Client: A tyrosine stands out from one strand of my target, a bacterial PD(D/E)XK endonuclease domain-containing protein, and a 63-residue minibinder lies against it.

The target sequence is: MPRLDTRLEAEGAEFLVLGQLLLHKIASYKTYTNMPGYDLVATNPESNKSAMVQVKSRWRTGAAAFPIKNFGCDFVVVVLLNRGSKDGKKEVLPPRYYIFPVEIIRCAPRSKDWGKVNLKDIPNFQEYEEKWHLISDFLGDQNA

The starting binder is: SLIEEIINTIRKIIRTIRNIRETRRRIRESRDGRRRHIDQILLFHQIEYLIYLIAYLIYLLAQ

In silico complex, binder last:
Amino acid sequence: MPRLDTRLEAEGAEFLVLGQLLLHKIASYKTYTNMPGYDLVATNPESNKSAMVQVKSRWRTGAAAFPIKNFGCDFVVVVLLNRGSKDGKKEVLPPRYYIFPVEIIRCAPRSKDWGKVNLKDIPNFQEYEEKWHLISDFLGDQNA
Amino acid sequence: SLIEEIINTIRKIIRTIRNIRETRRRIRESRDGRRRHIDQILLFHQIEYLIYLIAYLIYLLAQ
């Protein structure tokens, strides 16, 4: 089992992302299953569509690489929690959110180090910051 | 106009009922626990939305 503080960190990040989705008027629900691949489900009852959202987070300010093995979702939301560092040398900063369609992460360069993806290795990763509309567009009722 | 809003709300109700039937069918026929769970969450939201639409229609008819 993961350590308790690691579980609390992941759970906290999931609630932060849920809050962001709801505040952007994207109806979303935290799952209560232990199914791998997604943590949240966003829904649109008019379009009859759902989106599976996986949440990845990094506690330490400056950390940007995360392990990922399951791509059974529609989106990966990466949260840089920016909670400083144990030695006190890193600042506490506001969280930063990156919204990726899963295919962007699937195609990203991976470290040899058990399949970690570094945000900095994703081409133009900054363009995905705060792009919550990618999820609402996926759920939208209009197909061009 | 009020009449157009009433008609649009009725259309949404009919569509939502159809969507609920489809979602219930998928849940009943699903052999995949992941897909079933996702559809159960969608179904919950569809039922809430239907209740809202019916209440909204009653409000419009009282105008």
């Amino acid at each position: 089992m993961p350590r308790l503080d690691t579980r609390l960190e992941a759970e906290g990040a999931e609630f932060l992302v849920l809050g962001q989705l709801l505040l952007h008027k994207i109806a979303s629900y935290k799952t209560y299953t232990n199914m791998p691949g997604y943590d949240l489900v966003a829904t649109n009852p008019e379009s009859n569509k759902s989106a599976m959202v996986q949440v990845k987070s990094r506690w330490r300010t400056g950390a940007a690489a995360f392990p990922i093995k399951n791509f059974g979702c529609d989106f990966v939301v990466v949260v840089l929690l920016n909670r400083g560092s144990k030695d006190g040398k890193k600042e506490v900063l506001p969280p930063r959110y990156y919204i990726f369609p899963v295919e962007i992460i699937r195609c990203a360069p991976r470290s040899k180090d058990w399949g970690k993806v570094n945000l900095k290795d994703i081409p133009n990763f900054q363009e995905y910051e705060e792009k919550w509309h990618l999820i609402s567009d996926f759920l939208g009722d209009q197909n061009a | 106009s009020l009449i157009e809003e009433i008609i649009n709300t009725i259309r949404k109700i009919i569509r939502t009922i159809r969507n609920i039937r489809e979602t219930r069918r998928r849940i009943r026929e699903s052999r995949d626990g992941r897909r079933r769970h996702i559809d159960q969450i969608l179904l919950f939201h569809q039922i809430e939305y239907l209740i809202y639409l019916i209440a909204y229609l009653i409000y419009l008819l009282a105008q």

How do they meet?

Consultant: Every structure and outcome here is predicted, and none has been tested experimentally. The binder's second helix crosses that tyrosine, Y29, and target V41, T43 and P45. Its first helix reaches target E46 and N48, while its loop sits by target Y38. Each round starts from the best design so far, the parent.

Client: What does I41M do in the second helix?

Consultant: It is predicted to weaken binding. Methionine rests against target Y29 and V41 as isoleucine does, and binder H37 gains target M35. However, binder I38 loses target V41 and binder F44 loses target Y29, suggesting disturbed packing nearby.

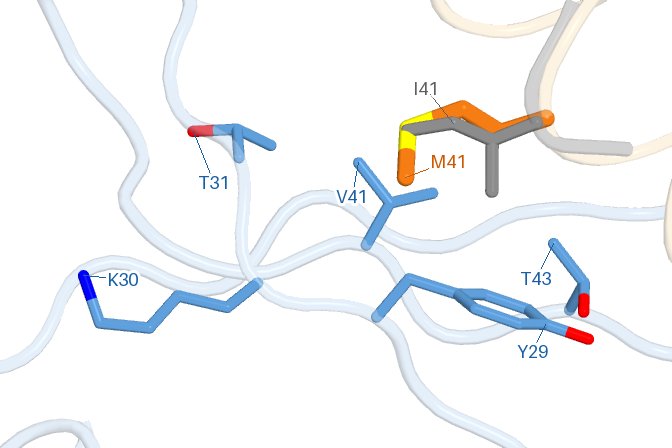
I41M with target Y29, V41 and T43, showing the old side chain in gray, the new in orange and target residues in blue. Here and below, any dashes link polar atoms that lie close in one sampled model; a bond that most other predictions lack is treated as absent in the text.

Client: And E48D?

Consultant: That replacement is predicted to be harmless, and the parent stays. Glutamate only grazes target Y29, so little seems lost when the shorter aspartate makes no lasting contact.

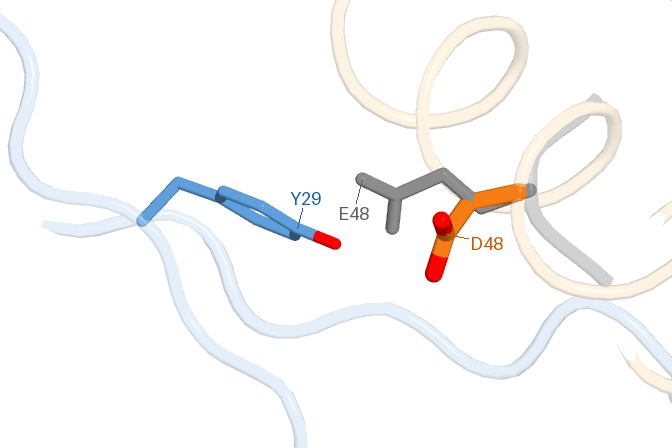
E48D beside target Y29.

Client: What about R15H, R34I and I41M together?

Consultant: Predicted binding is much weaker, with no reliable placement of the binder. In the parent, R34 lies against target M35 and Y38 and hydrogen-bonds to the G72 backbone. Isoleucine's side chain cannot make that bond, though any of the three replacements may contribute.

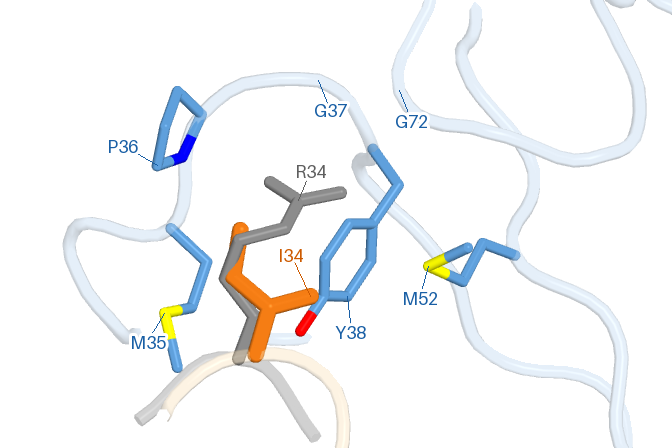
R34I near target M35, Y38 and G72.

Client: How do I38Y and Y49W fare?

Consultant: The modelled interaction gets weaker. The new tyrosine keeps target V41 and M52 but trades target Y38 for S50. Tryptophan preserves the contacts with target P45 and E46, while binder K12 loses its salt bridge to E46. Either loss could matter.

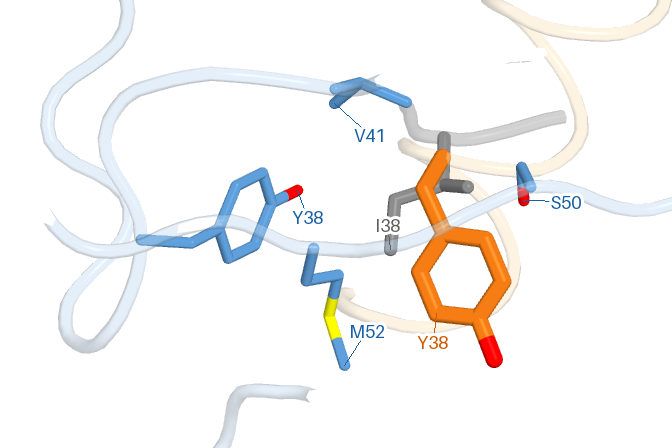
Binder I38Y among target Y38, V41, S50 and M52.

Client: What happens with H37P, I41M and H45S?

Consultant: They are predicted to be helpful, and all three enter the parent. Proline keeps target T33 but releases target Y38, and binder R34 gains a backbone hydrogen bond to that tyrosine. Serine retains histidine's hydrogen bond to target T43 with less bulk, and methionine still covers target Y29 and V41. Since I41M alone is unfavorable, its companions may accommodate it or outweigh its cost.

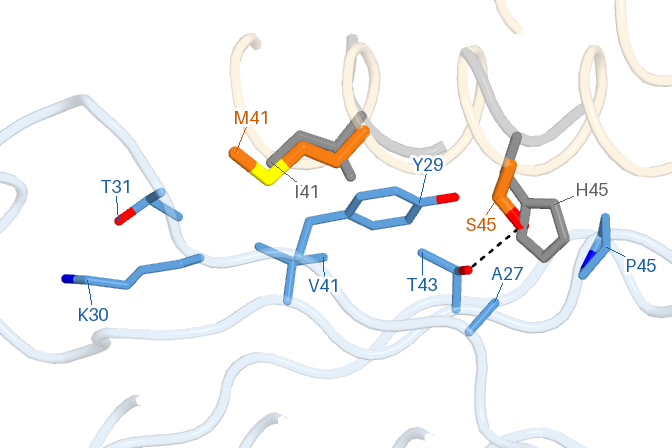
H45S and I41M against target Y29, V41, T43 and P45.

Client: And M41D in the next round?

Consultant: It is predicted to be very damaging, leaving the binding position uncertain. Methionine offers target Y29 and V41 a nonpolar surface, and burying a short, charged aspartate there probably costs too much.

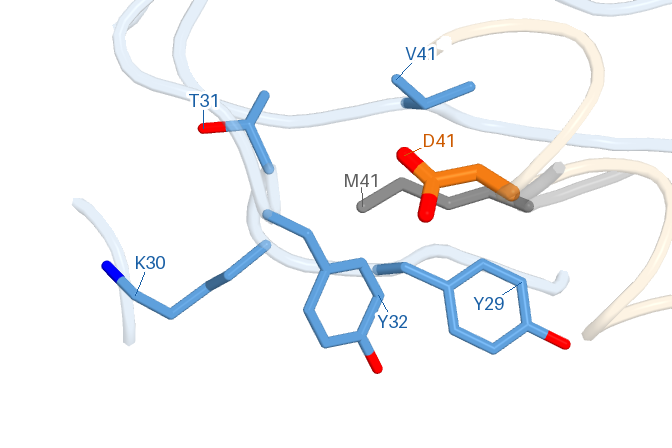
M41D facing target Y29 and V41.

Client: What does R34Y do in the loop?

Consultant: It is predicted to strengthen binding and is carried forward. Arginine's hydrogen bond to the target P36 backbone goes, but the bonds to target Y38 and G72 remain. Tyrosine spreads across target M35, P36, G37, Y38 and G72. Its flat ring probably suits this surface, where glycines leave the backbone accessible.

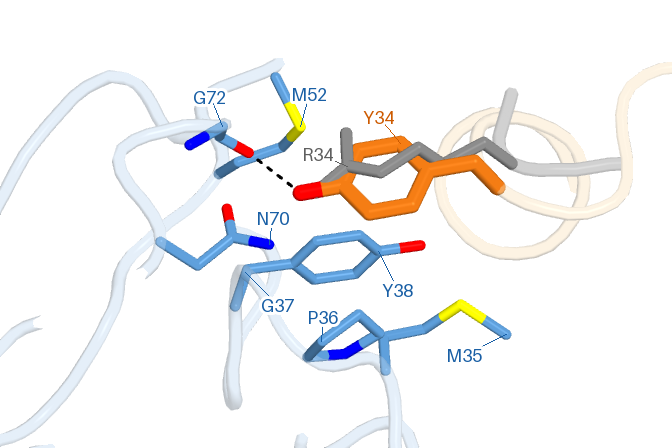
R34Y alongside target M35, P36, G37, Y38 and G72.

Client: How about I38V with L42Y?

Consultant: The modelled interaction gets far weaker, and no dependable arrangement emerges. The parent's I38 touches target Y38, V41 and M52, and its L42 touches target T43 and N48. Valine may underfill one spot, or tyrosine crowd the other.

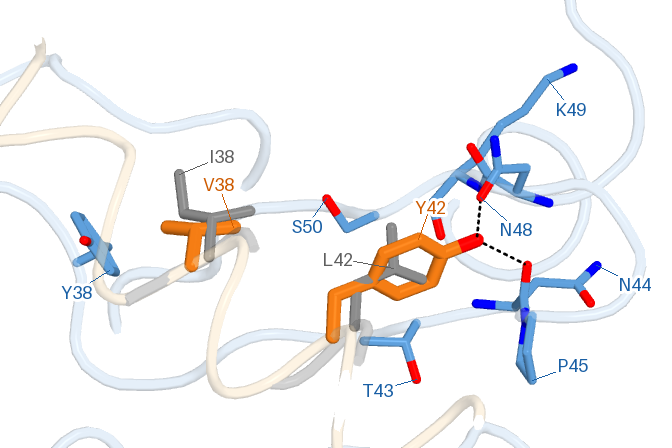
L42Y and I38V near target Y38, T43 and N48.

Client: What comes of T23N and Q46T?

Consultant: Predicted binding is stronger, so both join the parent. In the first helix, asparagine turns a glancing contact with target N48 into a hydrogen bond. In the second, threonine gives up glutamine's bond to N48 but stays against target P45, and binder L42 gains target K49. The bond to N48 effectively changes helices, although neither replacement can take sole credit.

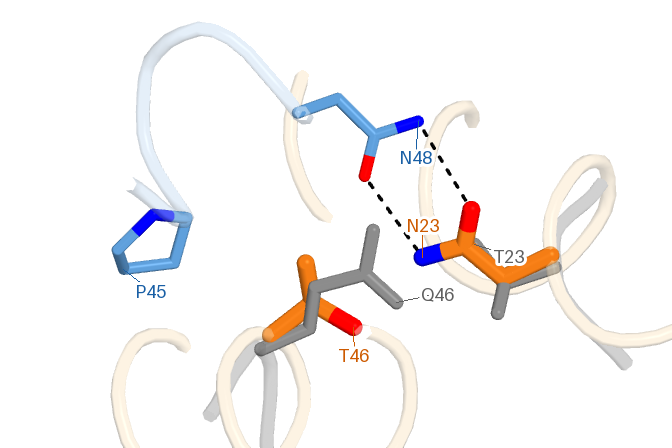
Q46T and T23N beside target P45 and N48.

Client: Then N23Y?

Consultant: That is predicted to be very harmful, and the binder cannot be placed with confidence. The large ring probably cannot reproduce asparagine's hydrogen bond to target N48 in the same space.

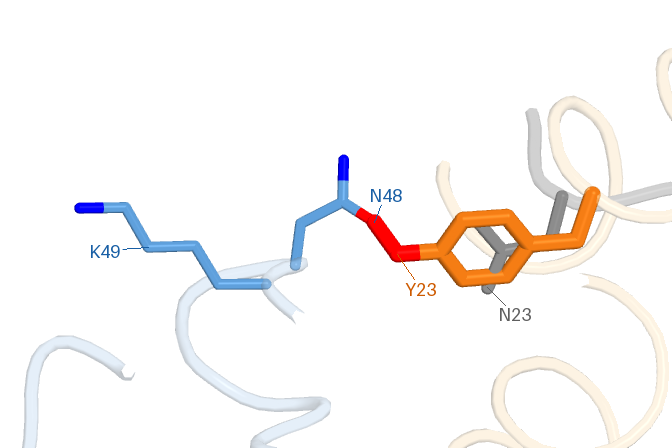
N23Y near target N48 and K49.

Client: What about F44Y?

Consultant: It is predicted to be tolerated, without displacing the parent. Phenylalanine's packing against target Y29 becomes a light touch, and binder Y34 loses target G37, but neither change appears to matter much.

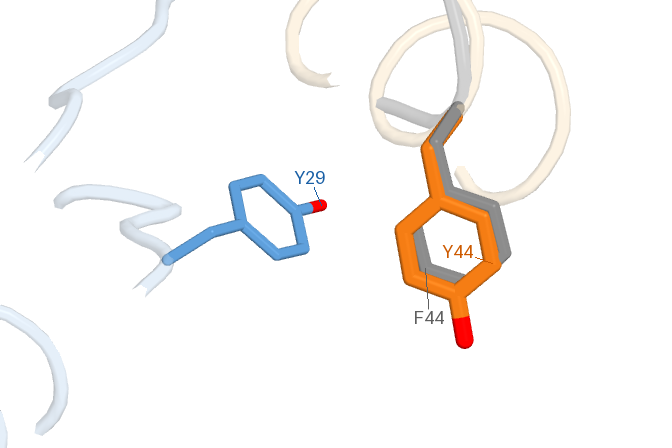
F44Y beside target Y29.

Client: And T46V with Y49W?

Consultant: The pair is predicted to weaken binding sharply, with no trustworthy pose. Both parent residues meet target P45, and Y49 also meets target E46. Valine is about threonine's size, so the missing hydroxyl or tryptophan's bulk could be responsible. The contacts do not settle it.

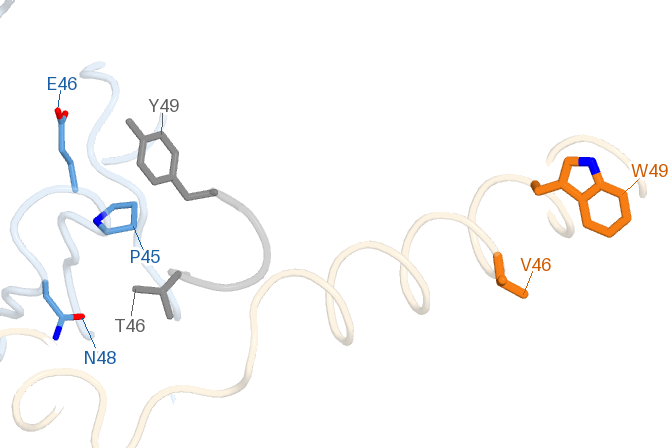
Y49W and T46V laid onto the parent's pose, near target P45, E46 and N48.

Client: How does the round with L42Q, T46Y and E48W go?

Consultant: Predicted binding is far weaker, and the new contacts are uncertain. Glutamine puts a polar group where leucine meets target T43, N48 and K49. Tyrosine adds bulk by target P45, and tryptophan removes the glutamate that now hydrogen-bonds to target Y29. Their effects cannot be separated.

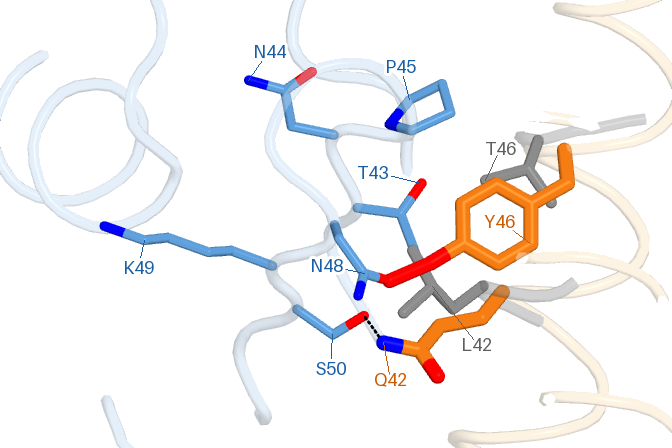
L42Q and T46Y by target T43, P45, N48 and K49.

Client: What of E22H, M41V and E48L?

Consultant: Together they are predicted to be highly damaging, with no convincing fit. Binder E22 only brushes target N48, so likelier causes are valine's shorter reach toward target Y29 and V41, or leucine's inability to hydrogen-bond to Y29.

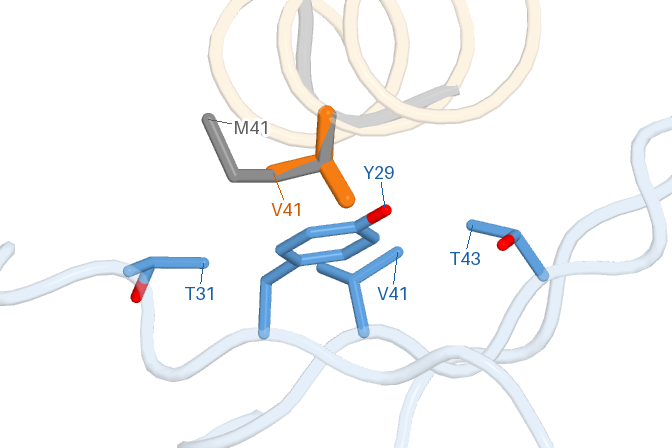
Binder M41V overlaid on the parent's pose, with target Y29, T31, V41 and T43.

Client: And Y34M, P37E and L42Y?

Consultant: The modelled interaction gets much weaker, and its geometry is unresolved. The binder gives up the ring lying over target P36, G37 and Y38 and the proline touching target T33. L42Y also appears in an earlier unfavorable combination, which makes it suspect without isolating it.

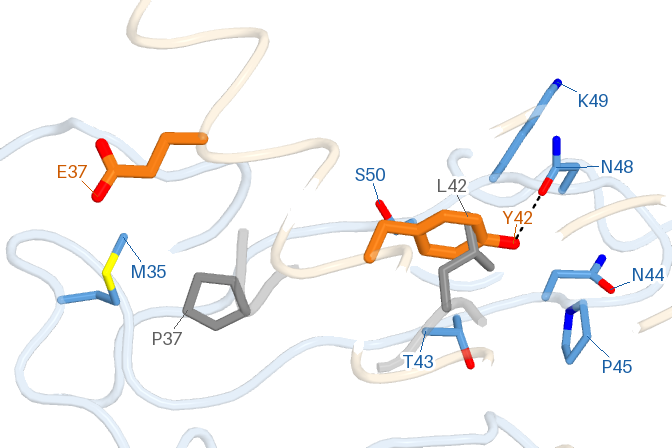
L42Y and P37E with target M35, T43, N48 and K49.

Client: What does T46L do alone?

Consultant: It is predicted to weaken binding greatly, leaving no reliable pose. Threonine sits against target P45, where the larger, wholly nonpolar leucine may fit poorly or miss a polar interaction.

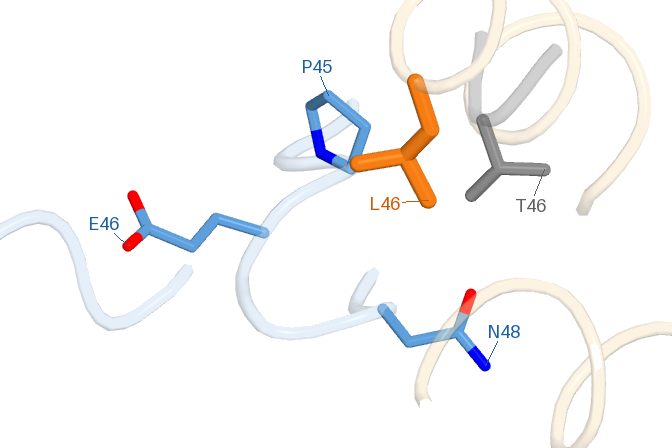
T46L superimposed on the parent's pose, beside target P45, E46 and N48.

Client: How about N23T, R26Y and T46Q?

Consultant: This set is predicted to be very harmful. Neither T23 nor Y26 holds a contact, whereas the parent's N23 bonds to target N48 and its R26 skims it. Binder Q46 and N19 now hydrogen-bond to N48, but binder Y34 loses packing with target G37 and G72, and binder L42 loses target K49. Extra hydrogen bonds apparently do not make up for these losses.

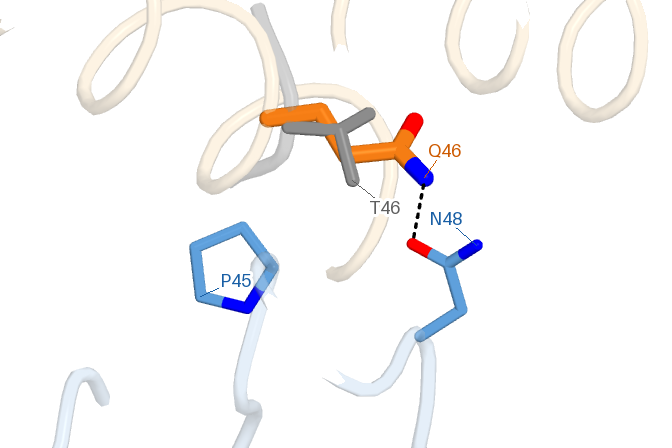
T46Q next to target P45 and N48.

Client: And R35H?

Consultant: Predicted binding is essentially unchanged, and the parent stays. Both side chains scarcely reach target M52, which may explain the indifference.

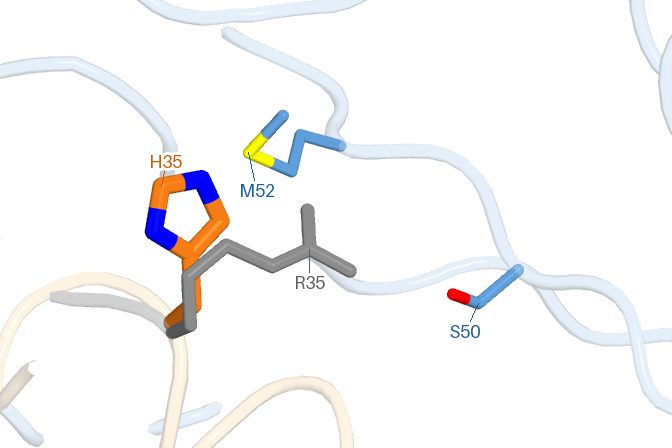
R35H near target S50 and M52.

Client: Which design comes out best overall?

Consultant: The one carrying T23N, R34Y, H37P, I41M, H45S and Q46T. Its predicted binding is far stronger than the starting design's, and its interface is modelled with confidence.

Its sequence is: SLIEEIINTIRKIIRTIRNIRENRRRIRESRDGYRRPIDQMLLFSTIEYLIYLIAYLIYLLAQ

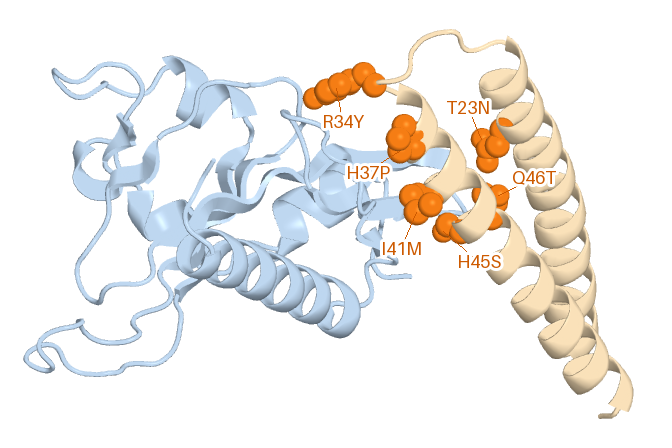
The whole final complex, with the target pale blue, the binder pale orange and side chains that differ from the start as orange spheres.

Client: So what does this target want from a binder?

Consultant: The predictions favor a tyrosine at binder position 34, lying across the target loops around Y38 and G72. They favor nonpolar side chains at the center, with binder I38 and M41 over target V41 and its neighbors, and binder L42 on target T43. Around these they favor compact residues, though these arrive in groups: binder P37 by target T33, and polar N23, S45 and T46 by target N48, T43 and P45 respectively. At the edges, binder F44 and E48 meet target Y29, while binder Y49 and R15 meet target E46, the arginine through a salt bridge.

Conservative replacements at binder positions 35, 44 and 48 are predicted to be tolerated. The clearest things to avoid are aspartate at 41, tyrosine at 23 and leucine at 46. Tyrosine at 42 and tryptophan at 49 also look unfavorable, but that evidence comes only from combinations.